Target: a DNA-binding transcriptional regulator of the ArsR family, from Pseudomonadota.

Target sequence: MESIAVVNALSALAHATRLEVFRCLVRAGEGGLAAGDLAQRLDVSPSTLSHHLAQLEHAHIVTATRQSRHIFYAVNFAQVRGLLGYLIEDCCEGAPALCGFTRITTGESCHAD

Starting binder sequence: SPYYARFRKRQGGKGLDNAVRNVERIVEEILANADDDDDDDDDDLTDEERAQYTLEAASDLLDLYLKMNS

Backbone model:
């Protein structure tokens, strides 16, 4: 997983409401929650929630599934695993050229090593 | 910075030291980009608020990792 994708995903989660949405959906597990249930649990308007869900979906943190007349949102666990893999792995295991040794075009953050 | 100290104390020493360093680097990258006057869609957060929420999000992810591997 690329560092820019990780930055974008963490930025999407870095908001009080979006973090609470994420927490609710983690607790709900694979089945997720209908958008209406989320709005009620978080005591936010449907339009405010829709805005935040769109941001989480754009960053691939959540997935939307239409089921009858409801839209269900669930955590995208593949993305979460990719994020955790980037954060936790020794740089040399996943992308050794990027572990601060890189002299490729990835920018200044890796120039020193 | 004082918000990193709480994050390090909470997550450090759980076999997550590499993750803590990576998260702190990412927070600095996010803050550096915010100085370009580029508002993301997040309600005009201060640098301190942006860092705190980013670290809280990272803490939640690492806690989830520990749960998944317990």
């Amino acid at each position: 997983m690329e560092s820019i994708a990780v930055v974008n995903a963490l930025s999407a989660l870095a908001h009080a409401t979006r973090l609470e949405v994420f927490r609710c959906l983690v607790r709900a597990g694979e089945g997720g929650l209908a958008a209406g249930d989320l709005a009620q649990r978080l005591d936010v308007s449907p339009s405010t929630l829709s805005h935040h869900l769109a941001q989480l979906e754009h960053a691939h943190i959540v997935t939307a599934t239409r089921q009858s007349r409801h839209i269900f949102y669930a955590v995208n666990f593949a993305q979460v695993r990719g994020l955790l893999g980037y954060l936790i792995e020794d740089c040399c295991e996943g992308a050794p050229a990027l572990c601060g040794f890189t002299r490729i075009t990835t920018g200044e953050s890796c120039h020193a090593d | 910075s004082p918000y990193y100290a709480r994050f390090r104390k909470r997550q450090g020493g759980k076999g997550l030291d590499n993750a803590v360093r990576n998260v702190e680097r990412i927070v600095e990258e996010i803050l550096a980009n915010a100085d370009d006057d580029d508002d993301d869609d997040d309600d005009d957060l201060t640098d301190e608020e942006r860092a705190q929420y980013t670290l809280e999000a990272a803490s939640d992810l690492l806690d989830l990792y520990l749960k998944m591997n317990s």

The structures and the binding outcomes below are both computed from modeled complexes of target and binder; none has been measured.

## Trial 1: L16M, R25E, I30Y, L61R

The starting design serves as the first parent sequence. A change is made to the binder: L16M, R25E, I30Y and L61R. The predicted outcome for binding is a large decline, and the parent sequence stays as it was. Three of these residues sit on helix 2 and touch the target only lightly: L16 at I88, R25 at Y86, I30 at V7 and S11. L61, on helix 3, rests firmly against the target's F22. The model finds no reliable placement for the variant, so its new contacts cannot be read. One plausible reason is that L61R puts a positive charge against an aromatic, greasy surface, though the four substitutions are not separated.

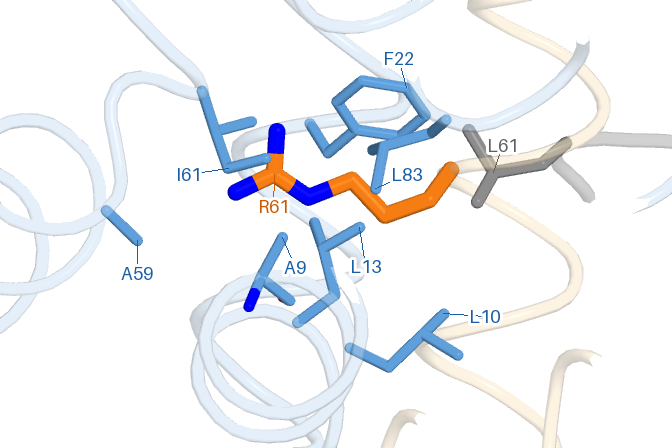
Close-up of L61R laid onto the earlier design's pose, with the old side chain gray, the new one orange and target residues such as L10, L13, F22 and L83 blue. Throughout, dashed lines are the polar contacts of just the one model drawn; the text goes by what most predictions agree on, which may be fewer bonds.

## Trial 2: N22Y, A57V

Given N22Y and A57V, the variant is expected to fall far short of the parent sequence in binding the target. The parent is kept. In the parent, the side chain of N22 on helix 2 hydrogen-bonds to the backbone of the target's L87 and also lies against that residue. A57 on helix 3 sits against the target's L13. The variant has no dependable modeled pose. Both new side chains are larger than the old ones, so crowding is a reasonable inference, but the pair does not show which substitution matters more.

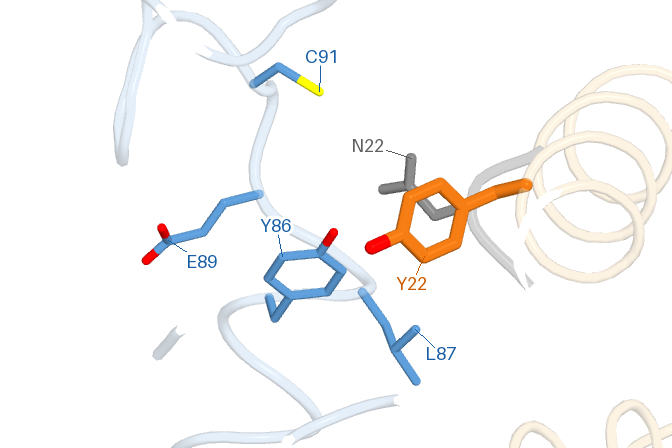
Close-up of N22Y laid onto the earlier design's pose, with the target's Y86, L87, E89 and C91.

## Trial 3: P2S, N18H

Consider P2S and N18H. Relative to the parent sequence, the predicted affinity of this binder for the target is neither raised nor lowered to any clear degree, and the substitutions are not carried forward. P2, on helix 1, has no lasting contact with the target, and neither does the serine that replaces it. N18, at the start of the helix 2 contact surface, lies against the target's D90. Histidine stays there and adds a hydrogen bond from its side chain to the backbone of D90. That extra bond seems to be worth little here, perhaps because the neighbor itself has not changed.

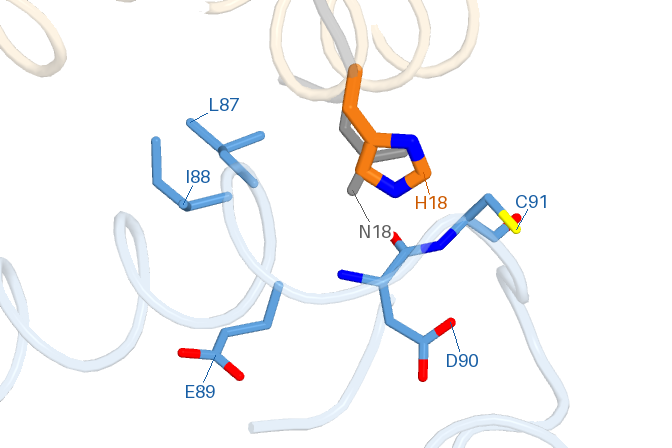
Close-up of N18H, with the target's L87, I88, E89, D90 and C91.

## Trial 4: L62W, L64M

L62W and L64M vs. the parent sequence: much weaker, by prediction. The parent remains in place. Both residues are on helix 3. L62 packs against the target's I88, and tryptophan still does. L64 packs against V26, and methionine widens that contact to include F22 and V80. The neighboring L61 also gains V80. Yet the whole pose shifts: the binder's A19 no longer packs on L87 and I88, and E56 leaves L19. The bulk of tryptophan may be what disturbs the fit, though either substitution could contribute. New local contacts do not make up for a displaced binder in this prediction.

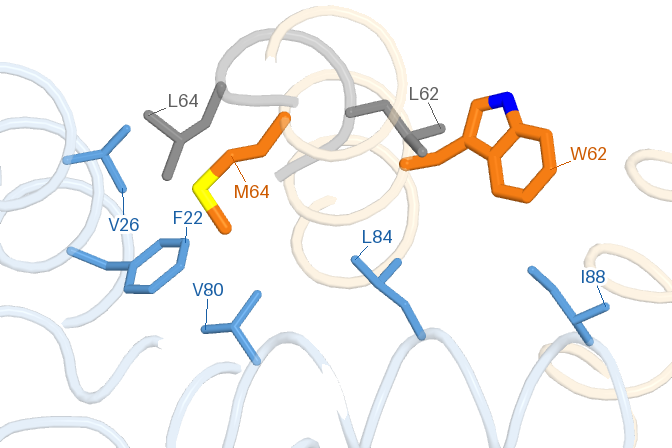
Close-up of L64M and L62W, with the target's F22, V26, V80, L84 and I88.

## Trial 5: A19V, N22A, I26M, Y53H

With A19V, N22A, I26M and Y53H in place, predicted binding to the target is much weaker than for the parent sequence, which is retained. All four positions are in use at the interface. On helix 2, A19 shares a backbone-to-backbone hydrogen bond with L87 and packs on L87 and I88; N22 bonds through its side chain to the backbone of L87; I26 nestles among V7, L10 and Y86. On helix 3, Y53 covers A14, H15 and A16. No trustworthy pose emerges for the variant. Alanine at position 22 cannot form the side-chain hydrogen bond, which may be part of the loss, but four substitutions arrive together.

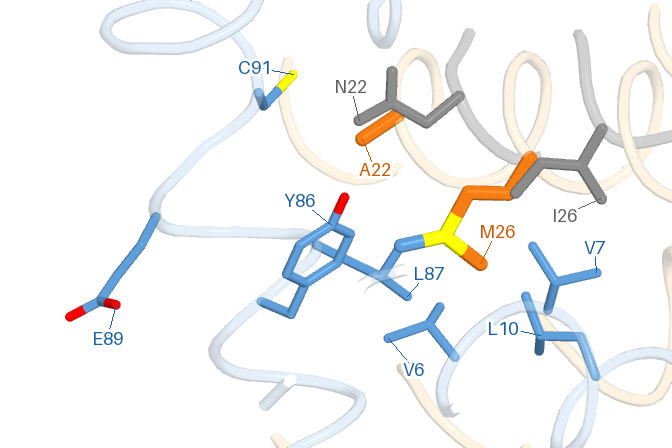
Close-up of I26M and N22A, with the target's V6, V7, L10, Y86, L87, E89 and C91.

## Trial 6: V23M, R25M, D41H, L61V

Entry note: the V23M, R25M, D41H, L61V variant of this binder is predicted to bind the target much less tightly than the parent sequence. Nothing is carried forward. V23 on helix 2 packs on the target's L87, while R25 nearby makes slight contact with Y86. D41, in the loop before helix 3, skims H51 and Q55. L61 on helix 3 sits against F22. The modeled placement is too uncertain to show what replaces these contacts. Valine is smaller than leucine and may fill the space beside F22 less well, but that effect is not isolated.

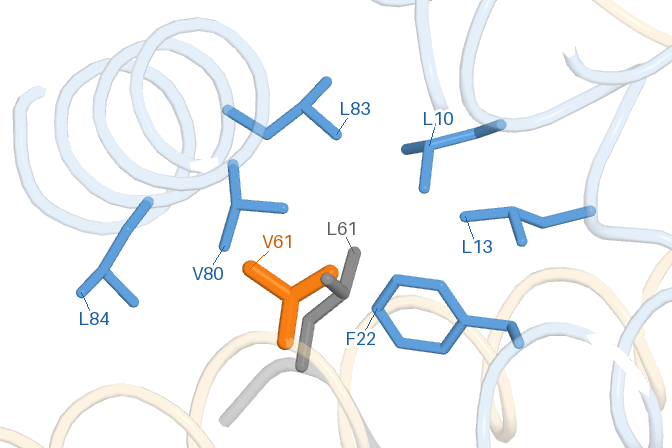
Close-up of L61V, with the target's L10, L13, F22, V80, L83 and L84.

## Trial 7: N18Q, D42E, L45K, A57L

A change is made to the binder: N18Q, D42E, L45K and A57L. The predicted outcome for binding is a large decline, so the parent sequence is unchanged. N18 on helix 2 packs on the target's D90. In the loop, D42 forms a salt bridge with R18, and L45 lightly meets A14. A57 on helix 3 packs on L13. The variant's pose cannot be relied on. Glutamate keeps the negative charge of D42, so charge loss is not the issue there. Leucine at 57 is much larger than alanine, and crowding against L13 is one possible cause among several.

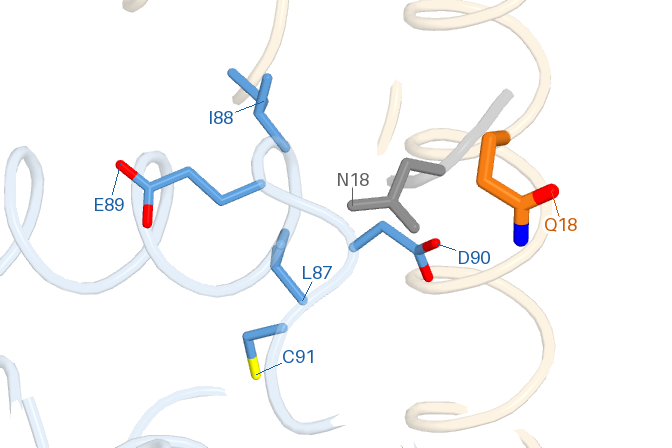
Close-up of N18Q, with the target's L87, I88, E89, D90 and C91.

## Trial 8: E29R, A58R

Given E29R and A58R, the variant is expected to fall far short of the parent sequence in binding the target, and the parent stands. E29 on helix 2 lies against the target's V7. A58 on helix 3 has only a slight contact with L10. Once again the model gives no pose worth interpreting. Both replacements are long and positively charged, and both old residues face hydrophobic target side chains. The likely inference is that these places tolerate large cationic groups poorly, with the share of each substitution unknown.

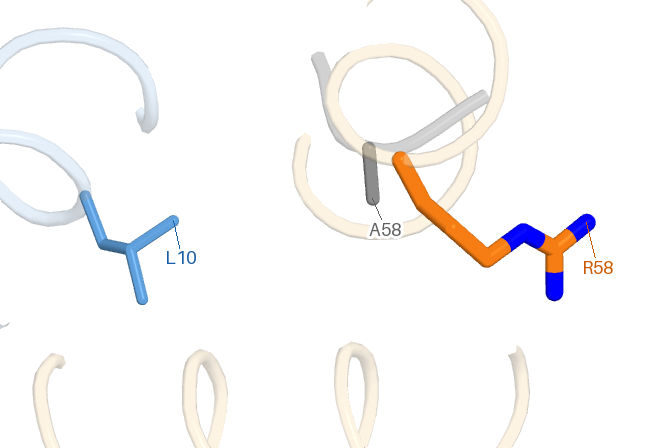
Close-up of A58R, with the target's L10.

## Trial 9: I30V, N33Q

Consider I30V and N33Q. Relative to the parent sequence, the predicted affinity of this binder for the target is raised, and both substitutions are carried into a new parent. They sit toward the end of helix 2. I30 only brushes V7 and S11, whereas valine packs properly on S11. N33 has no steady contact, whereas glutamine forms a hydrogen bond with the target's N8. I26 also gains packing on V6, while A19 loses its packing on L87 and E56 its packing on L19. Glutamine's longer side chain probably helps it reach N8, but the gain belongs to the pair.

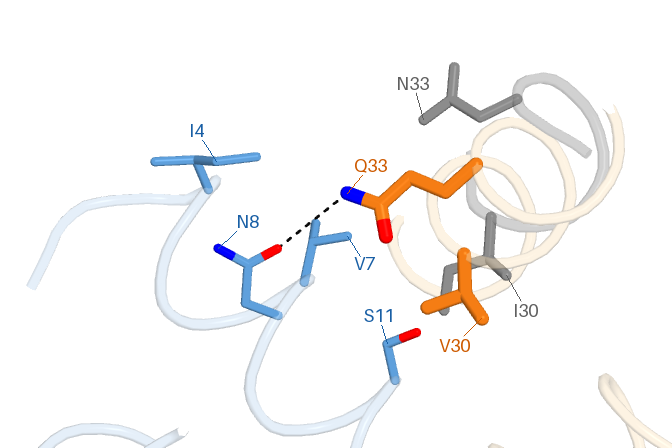
Close-up of I30V and N33Q, with the target's I4, V7, N8 and S11.

## Trial 10: V30N, R50I

V30N and R50I vs. the parent sequence: weaker, by prediction. Neither is kept. On helix 2, V30 packs on the target's S11; asparagine does too, and adds a hydrogen bond to it. R50, at the start of helix 3, grazes A14, and isoleucine loses even that. Elsewhere A19 regains packing on L87, and N22 hydrogen-bonds to the backbone of Y86, but I26 loses V6. The polar asparagine may suit this partly greasy patch less well than valine, despite its extra bond. The contacts alone do not settle the matter.

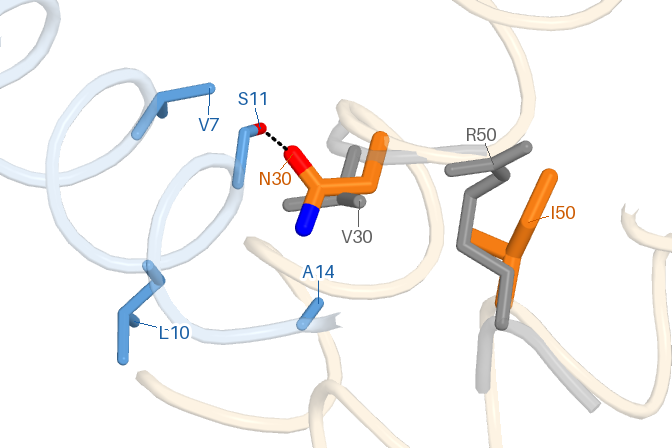
Close-up of V30N and R50I, with the target's V7, L10, S11 and A14.

## Trial 11: V30I, E56D, L62K, Y65F

With V30I, E56D, L62K and Y65F in place, predicted binding to the target is much weaker than for the parent sequence, which carries on. V30 on helix 2 packs on S11. The others are on helix 3: E56 forms a salt bridge with the target's R23, L62 packs on I88, and Y65 packs on L84 and I88. The variant yields no firm pose. Lysine places a charge where leucine meets the hydrophobic I88, a likely cost. Whether the smaller changes at 30, 56 and 65 also hurt remains open.

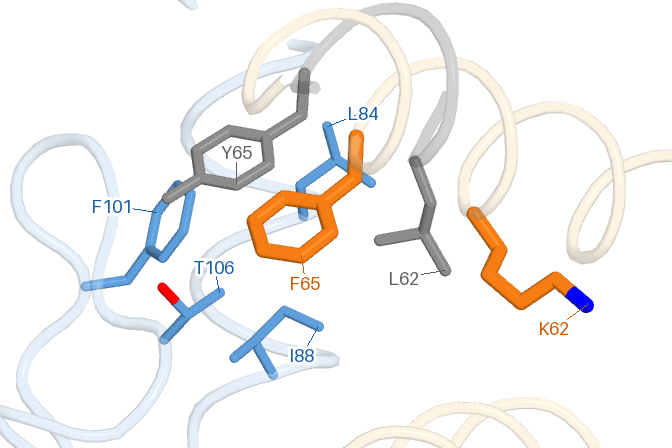
Close-up of L62K and Y65F, with the target's L84, I88, F101 and T106.

## Trial 12: N22D, E29N

Entry note: the N22D, E29N variant of this binder is predicted to bind the target much less tightly than the parent sequence. The parent is not altered. Both positions are on helix 2. The side chain of N22 hydrogen-bonds to the backbone of the target's L87 and packs on that residue, while E29 packs on V7. The model cannot place the variant with confidence. N22D swaps a neutral amide for a negative charge of nearly the same size, so polarity rather than bulk may be the trouble at 22. The loss of charge in E29N could matter as well.

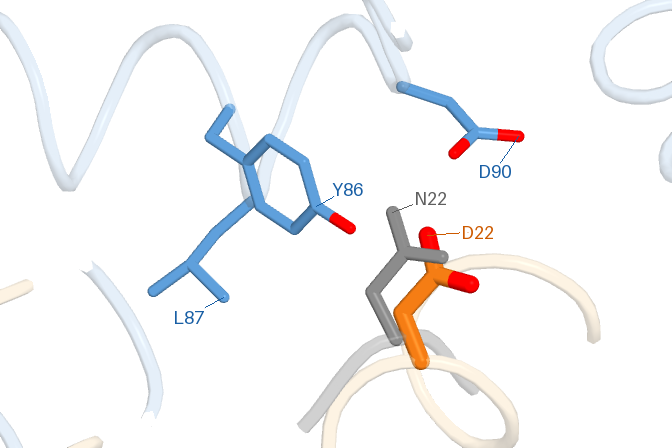
Close-up of N22D laid onto the earlier design's pose, with the target's Y86, L87 and D90.

## Trial 13: N18R, L61F

A change is made to the binder: N18R and L61F. The predicted outcome for binding is a decline, and the parent sequence is retained. In the current parent, the side chain of N18 hydrogen-bonds to the backbone of the target's I88. Arginine gives that up and packs on C91 and C110 instead. On helix 3, L61 meets F22, while phenylalanine spreads over L10, L13, F22, V80 and L83. E56 also regains L19, though I26 loses L10. On paper the variant touches more of the target, so these contacts do not explain the decline.

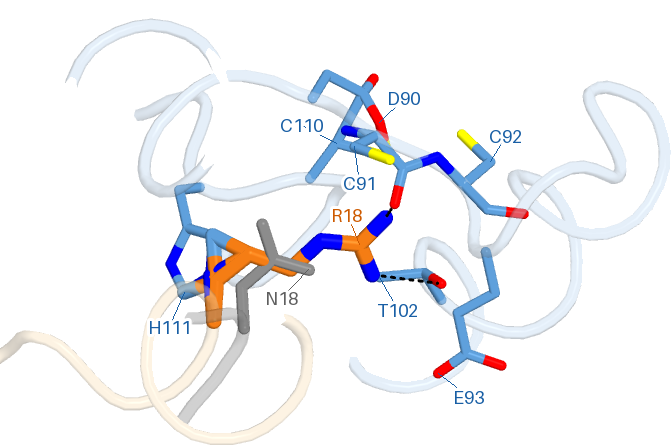
Close-up of N18R, with the target's D90, C91, C92, E93, T102, C110 and H111.

## Trial 14: I26N, D43E, R50F, L61Q

Given I26N, D43E, R50F and L61Q, the variant is expected to fall far short of the parent sequence in binding the target. No substitution is adopted. I26 on helix 2 is surrounded by the target's V6, V7, L10 and Y86. D43 in the loop packs on H15, R50 lightly touches A14, and L61 on helix 3 packs on F22. No pose can be trusted for the variant. Two of the substitutions put polar amides where hydrophobic side chains meet hydrophobic or aromatic neighbors, which is the most straightforward inference for the loss.

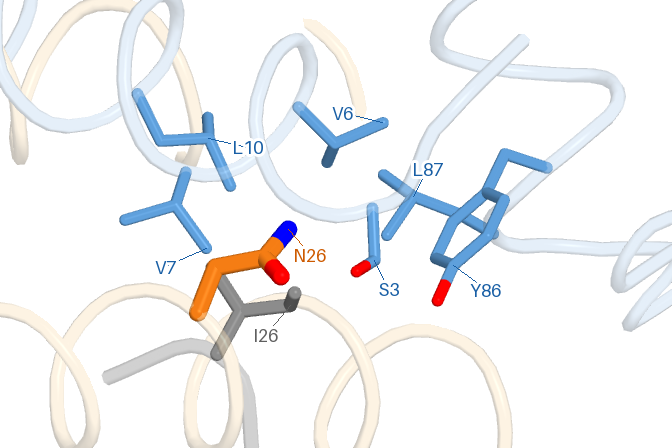
Close-up of I26N laid onto the earlier design's pose, with the target's S3, V6, V7, L10, Y86 and L87.

## Trial 15: N22Y, Q33L, D60S, L61Y

Consider N22Y, Q33L, D60S and L61Y. Relative to the parent sequence, the predicted affinity of this binder for the target is greatly lowered, and the parent persists. On helix 2, N22 hydrogen-bonds to the backbone of L87 and Q33 to N8. On helix 3, D60 forms a salt bridge with the target's R23, and L61 packs on F22. The model offers no secure view of the new arrangement. Leucine cannot hydrogen-bond through its side chain and serine carries no charge, so lost polar pairings are a sensible, but unproven, explanation.

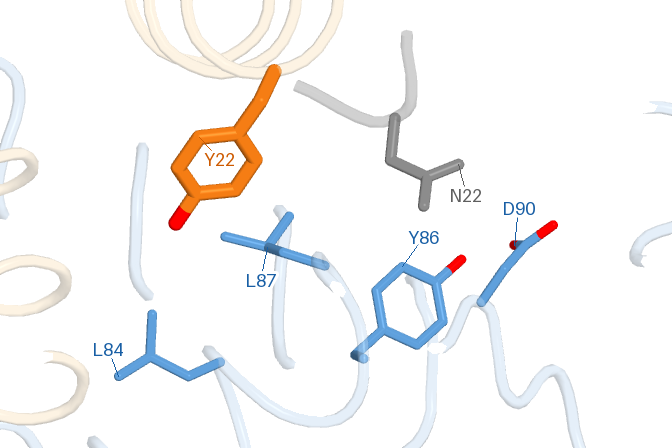
Close-up of N22Y laid onto the earlier design's pose, with the target's L84, Y86, L87 and D90.

## Trial 16: G12A, N18F, I26V, T54A

G12A, N18F, I26V and T54A vs. the parent sequence: stronger, by prediction. All four are carried into the new parent. G12 on helix 1 has no steady target contact before or after. On helix 2, N18 trades its hydrogen bond to the backbone of I88 for phenylalanine packing on I88, and valine at 26 keeps all of isoleucine's neighbors: V6, V7, L10 and Y86. On helix 3, T54 only skims L10 and A14, while alanine packs on L10. V30 gains V7 and L10, though L62 loses I88. Better hydrophobic matching is the likely theme, with no single substitution earning the credit.

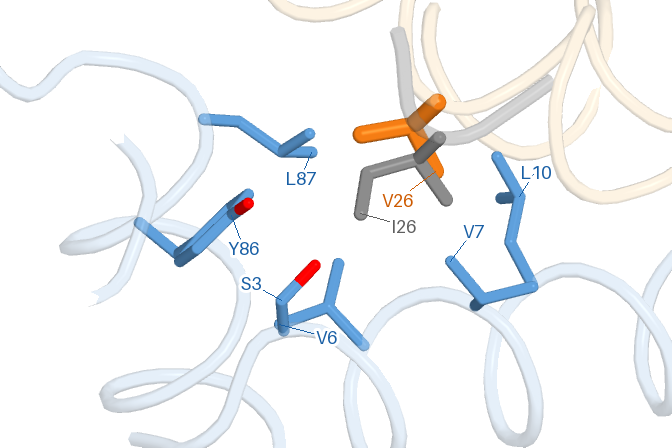
Close-up of I26V, with the target's S3, V6, V7, L10, Y86 and L87.

## Trial 17: D41T, D42K, L61F, Y65R

With D41T, D42K, L61F and Y65R in place, predicted binding to the target is weaker than for the parent sequence, which does not change. In the loop, D41 brushes R18, and threonine brushes Q55 instead. D42 hydrogen-bonds to H51 and packs on it; lysine has no steady contact. On helix 3, phenylalanine at 61 extends from F22 to L10, L13, V80, L83 and L87, and arginine at 65 still packs on L84 and I88. R25 gains a hydrogen bond to Y86, but F18 loses I88 and V26 loses Y86. Losing the acidic D42 beside H51 may contribute to the decline.

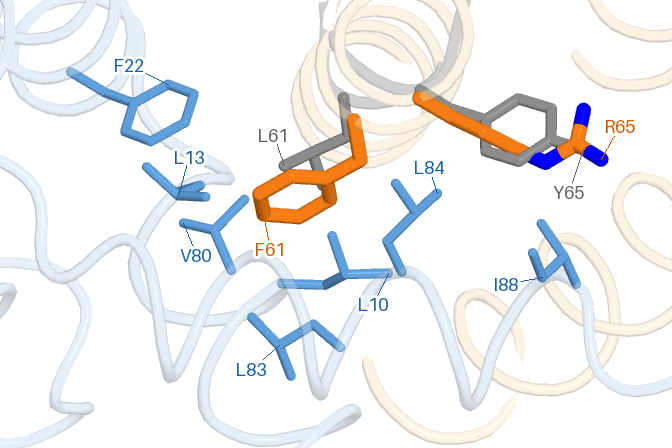
Close-up of L61F and Y65R, with the target's L10, L13, F22, V80, L83, L84 and I88.

## Trial 18: G13P, V30I, Q33N, A58G

Entry note: the G13P, V30I, Q33N, A58G variant of this binder is predicted to bind the target less tightly than the parent sequence. None of the four is retained. G13 on helix 1 has no steady contact, and proline has none either. On helix 2, V30 packs on V7, L10 and S11, while isoleucine loses V7. Q33 hydrogen-bonds to N8; the shorter asparagine only grazes V7. A58 on helix 3 and its glycine replacement both touch L10 lightly. F18 also loses I88, and V26 loses Y86. The shorter amide at 33 probably falls short of N8, though the other substitutions may share the cost.

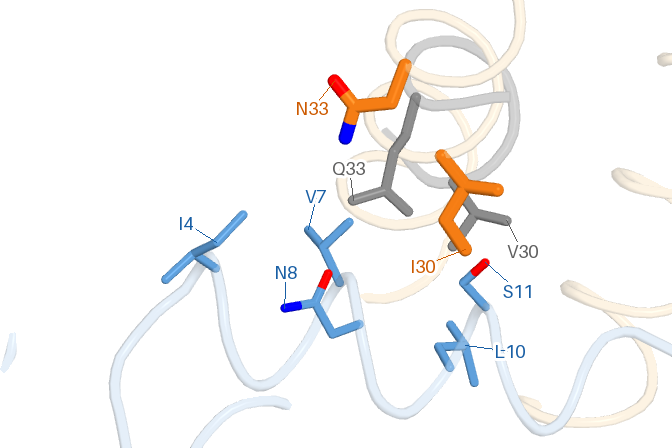
Close-up of V30I and Q33N, with the target's I4, V7, N8, L10 and S11.

## Trial 19: D39P, K67R

A change is made to the binder: D39P and K67R. The predicted outcome for binding is no clear change, and the parent sequence is kept. D39 lies in the loop and has no steady target contact, nor does proline there. K67, near the end of helix 3, is also free of the target, while arginine grazes V26. D42 gains a salt bridge with the target's R18. Since neither replaced residue was part of the contact surface, a small effect is unsurprising.

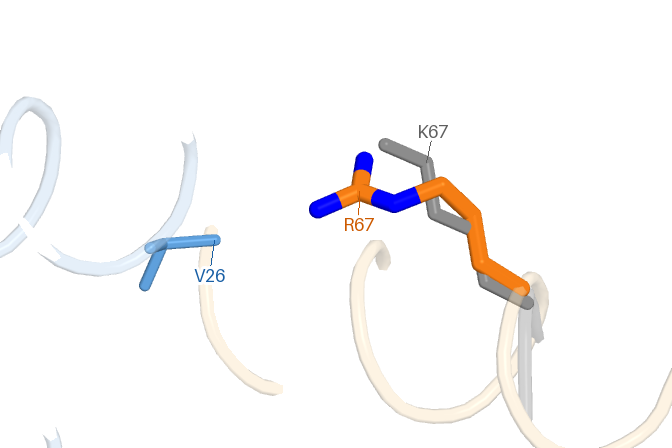
Close-up of K67R, with the target's V26.

## The final design

The best design is the parent sequence from Trial 16, which combines I30V and N33Q with G12A, N18F, I26V and T54A. It is predicted to bind far better than the starting design.

Final binder sequence: SPYYARFRKRQAGKGLDFAVRNVERVVEEVLAQADDDDDDDDDDLTDEERAQYALEAASDLLDLYLKMNS

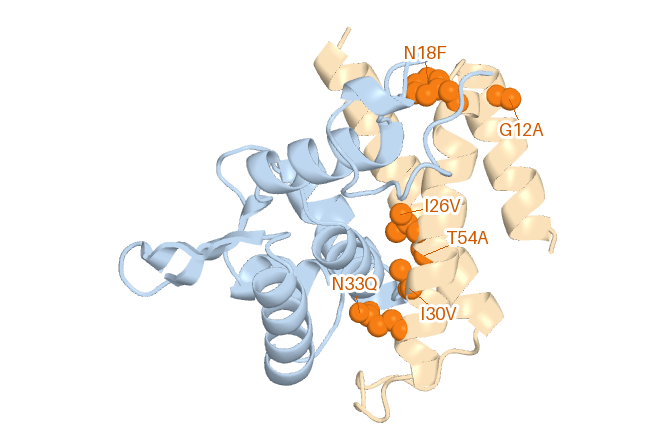
The whole final complex, with the target pale blue, the binder pale orange and the side chains that differ from the start shown as orange spheres.

## What this target wants from a binder

The predictions favor two binder helices with a mostly hydrophobic face, framed by a few well-placed polar groups. On helix 2, V26 and V30 fit the greasy patch around the target's V6, V7 and L10. Compact branched side chains look best there, while asparagine at either position came with weaker predicted binding. F18 suits I88, and Q33 is long enough to reach N8. N22 deserves particular care: tyrosine, alanine and aspartate there all accompanied large predicted losses, though never alone.

On helix 3, L61 against F22 is best left as leucine. Charged, polar, smaller and aromatic replacements all appeared in weaker variants, again always with other substitutions. A57 and A54 favor small side chains beside L13 and L10. Y65 covers L84 and I88. The acids E56 and D60 pair with the target's R23, and in the loop D42 meets H51, so negative charge is worth keeping on this side.

The main things to avoid are charge or bulk pushed into the hydrophobic face, and the assumption that more contacts mean tighter binding. Phenylalanine at 61 touched more of the target in two variants, and both were predicted to be weaker. Positions away from the target, such as P2 and D39, appear to have little influence. Because most substitutions were tried in groups, these are leanings to test one at a time, not settled rules.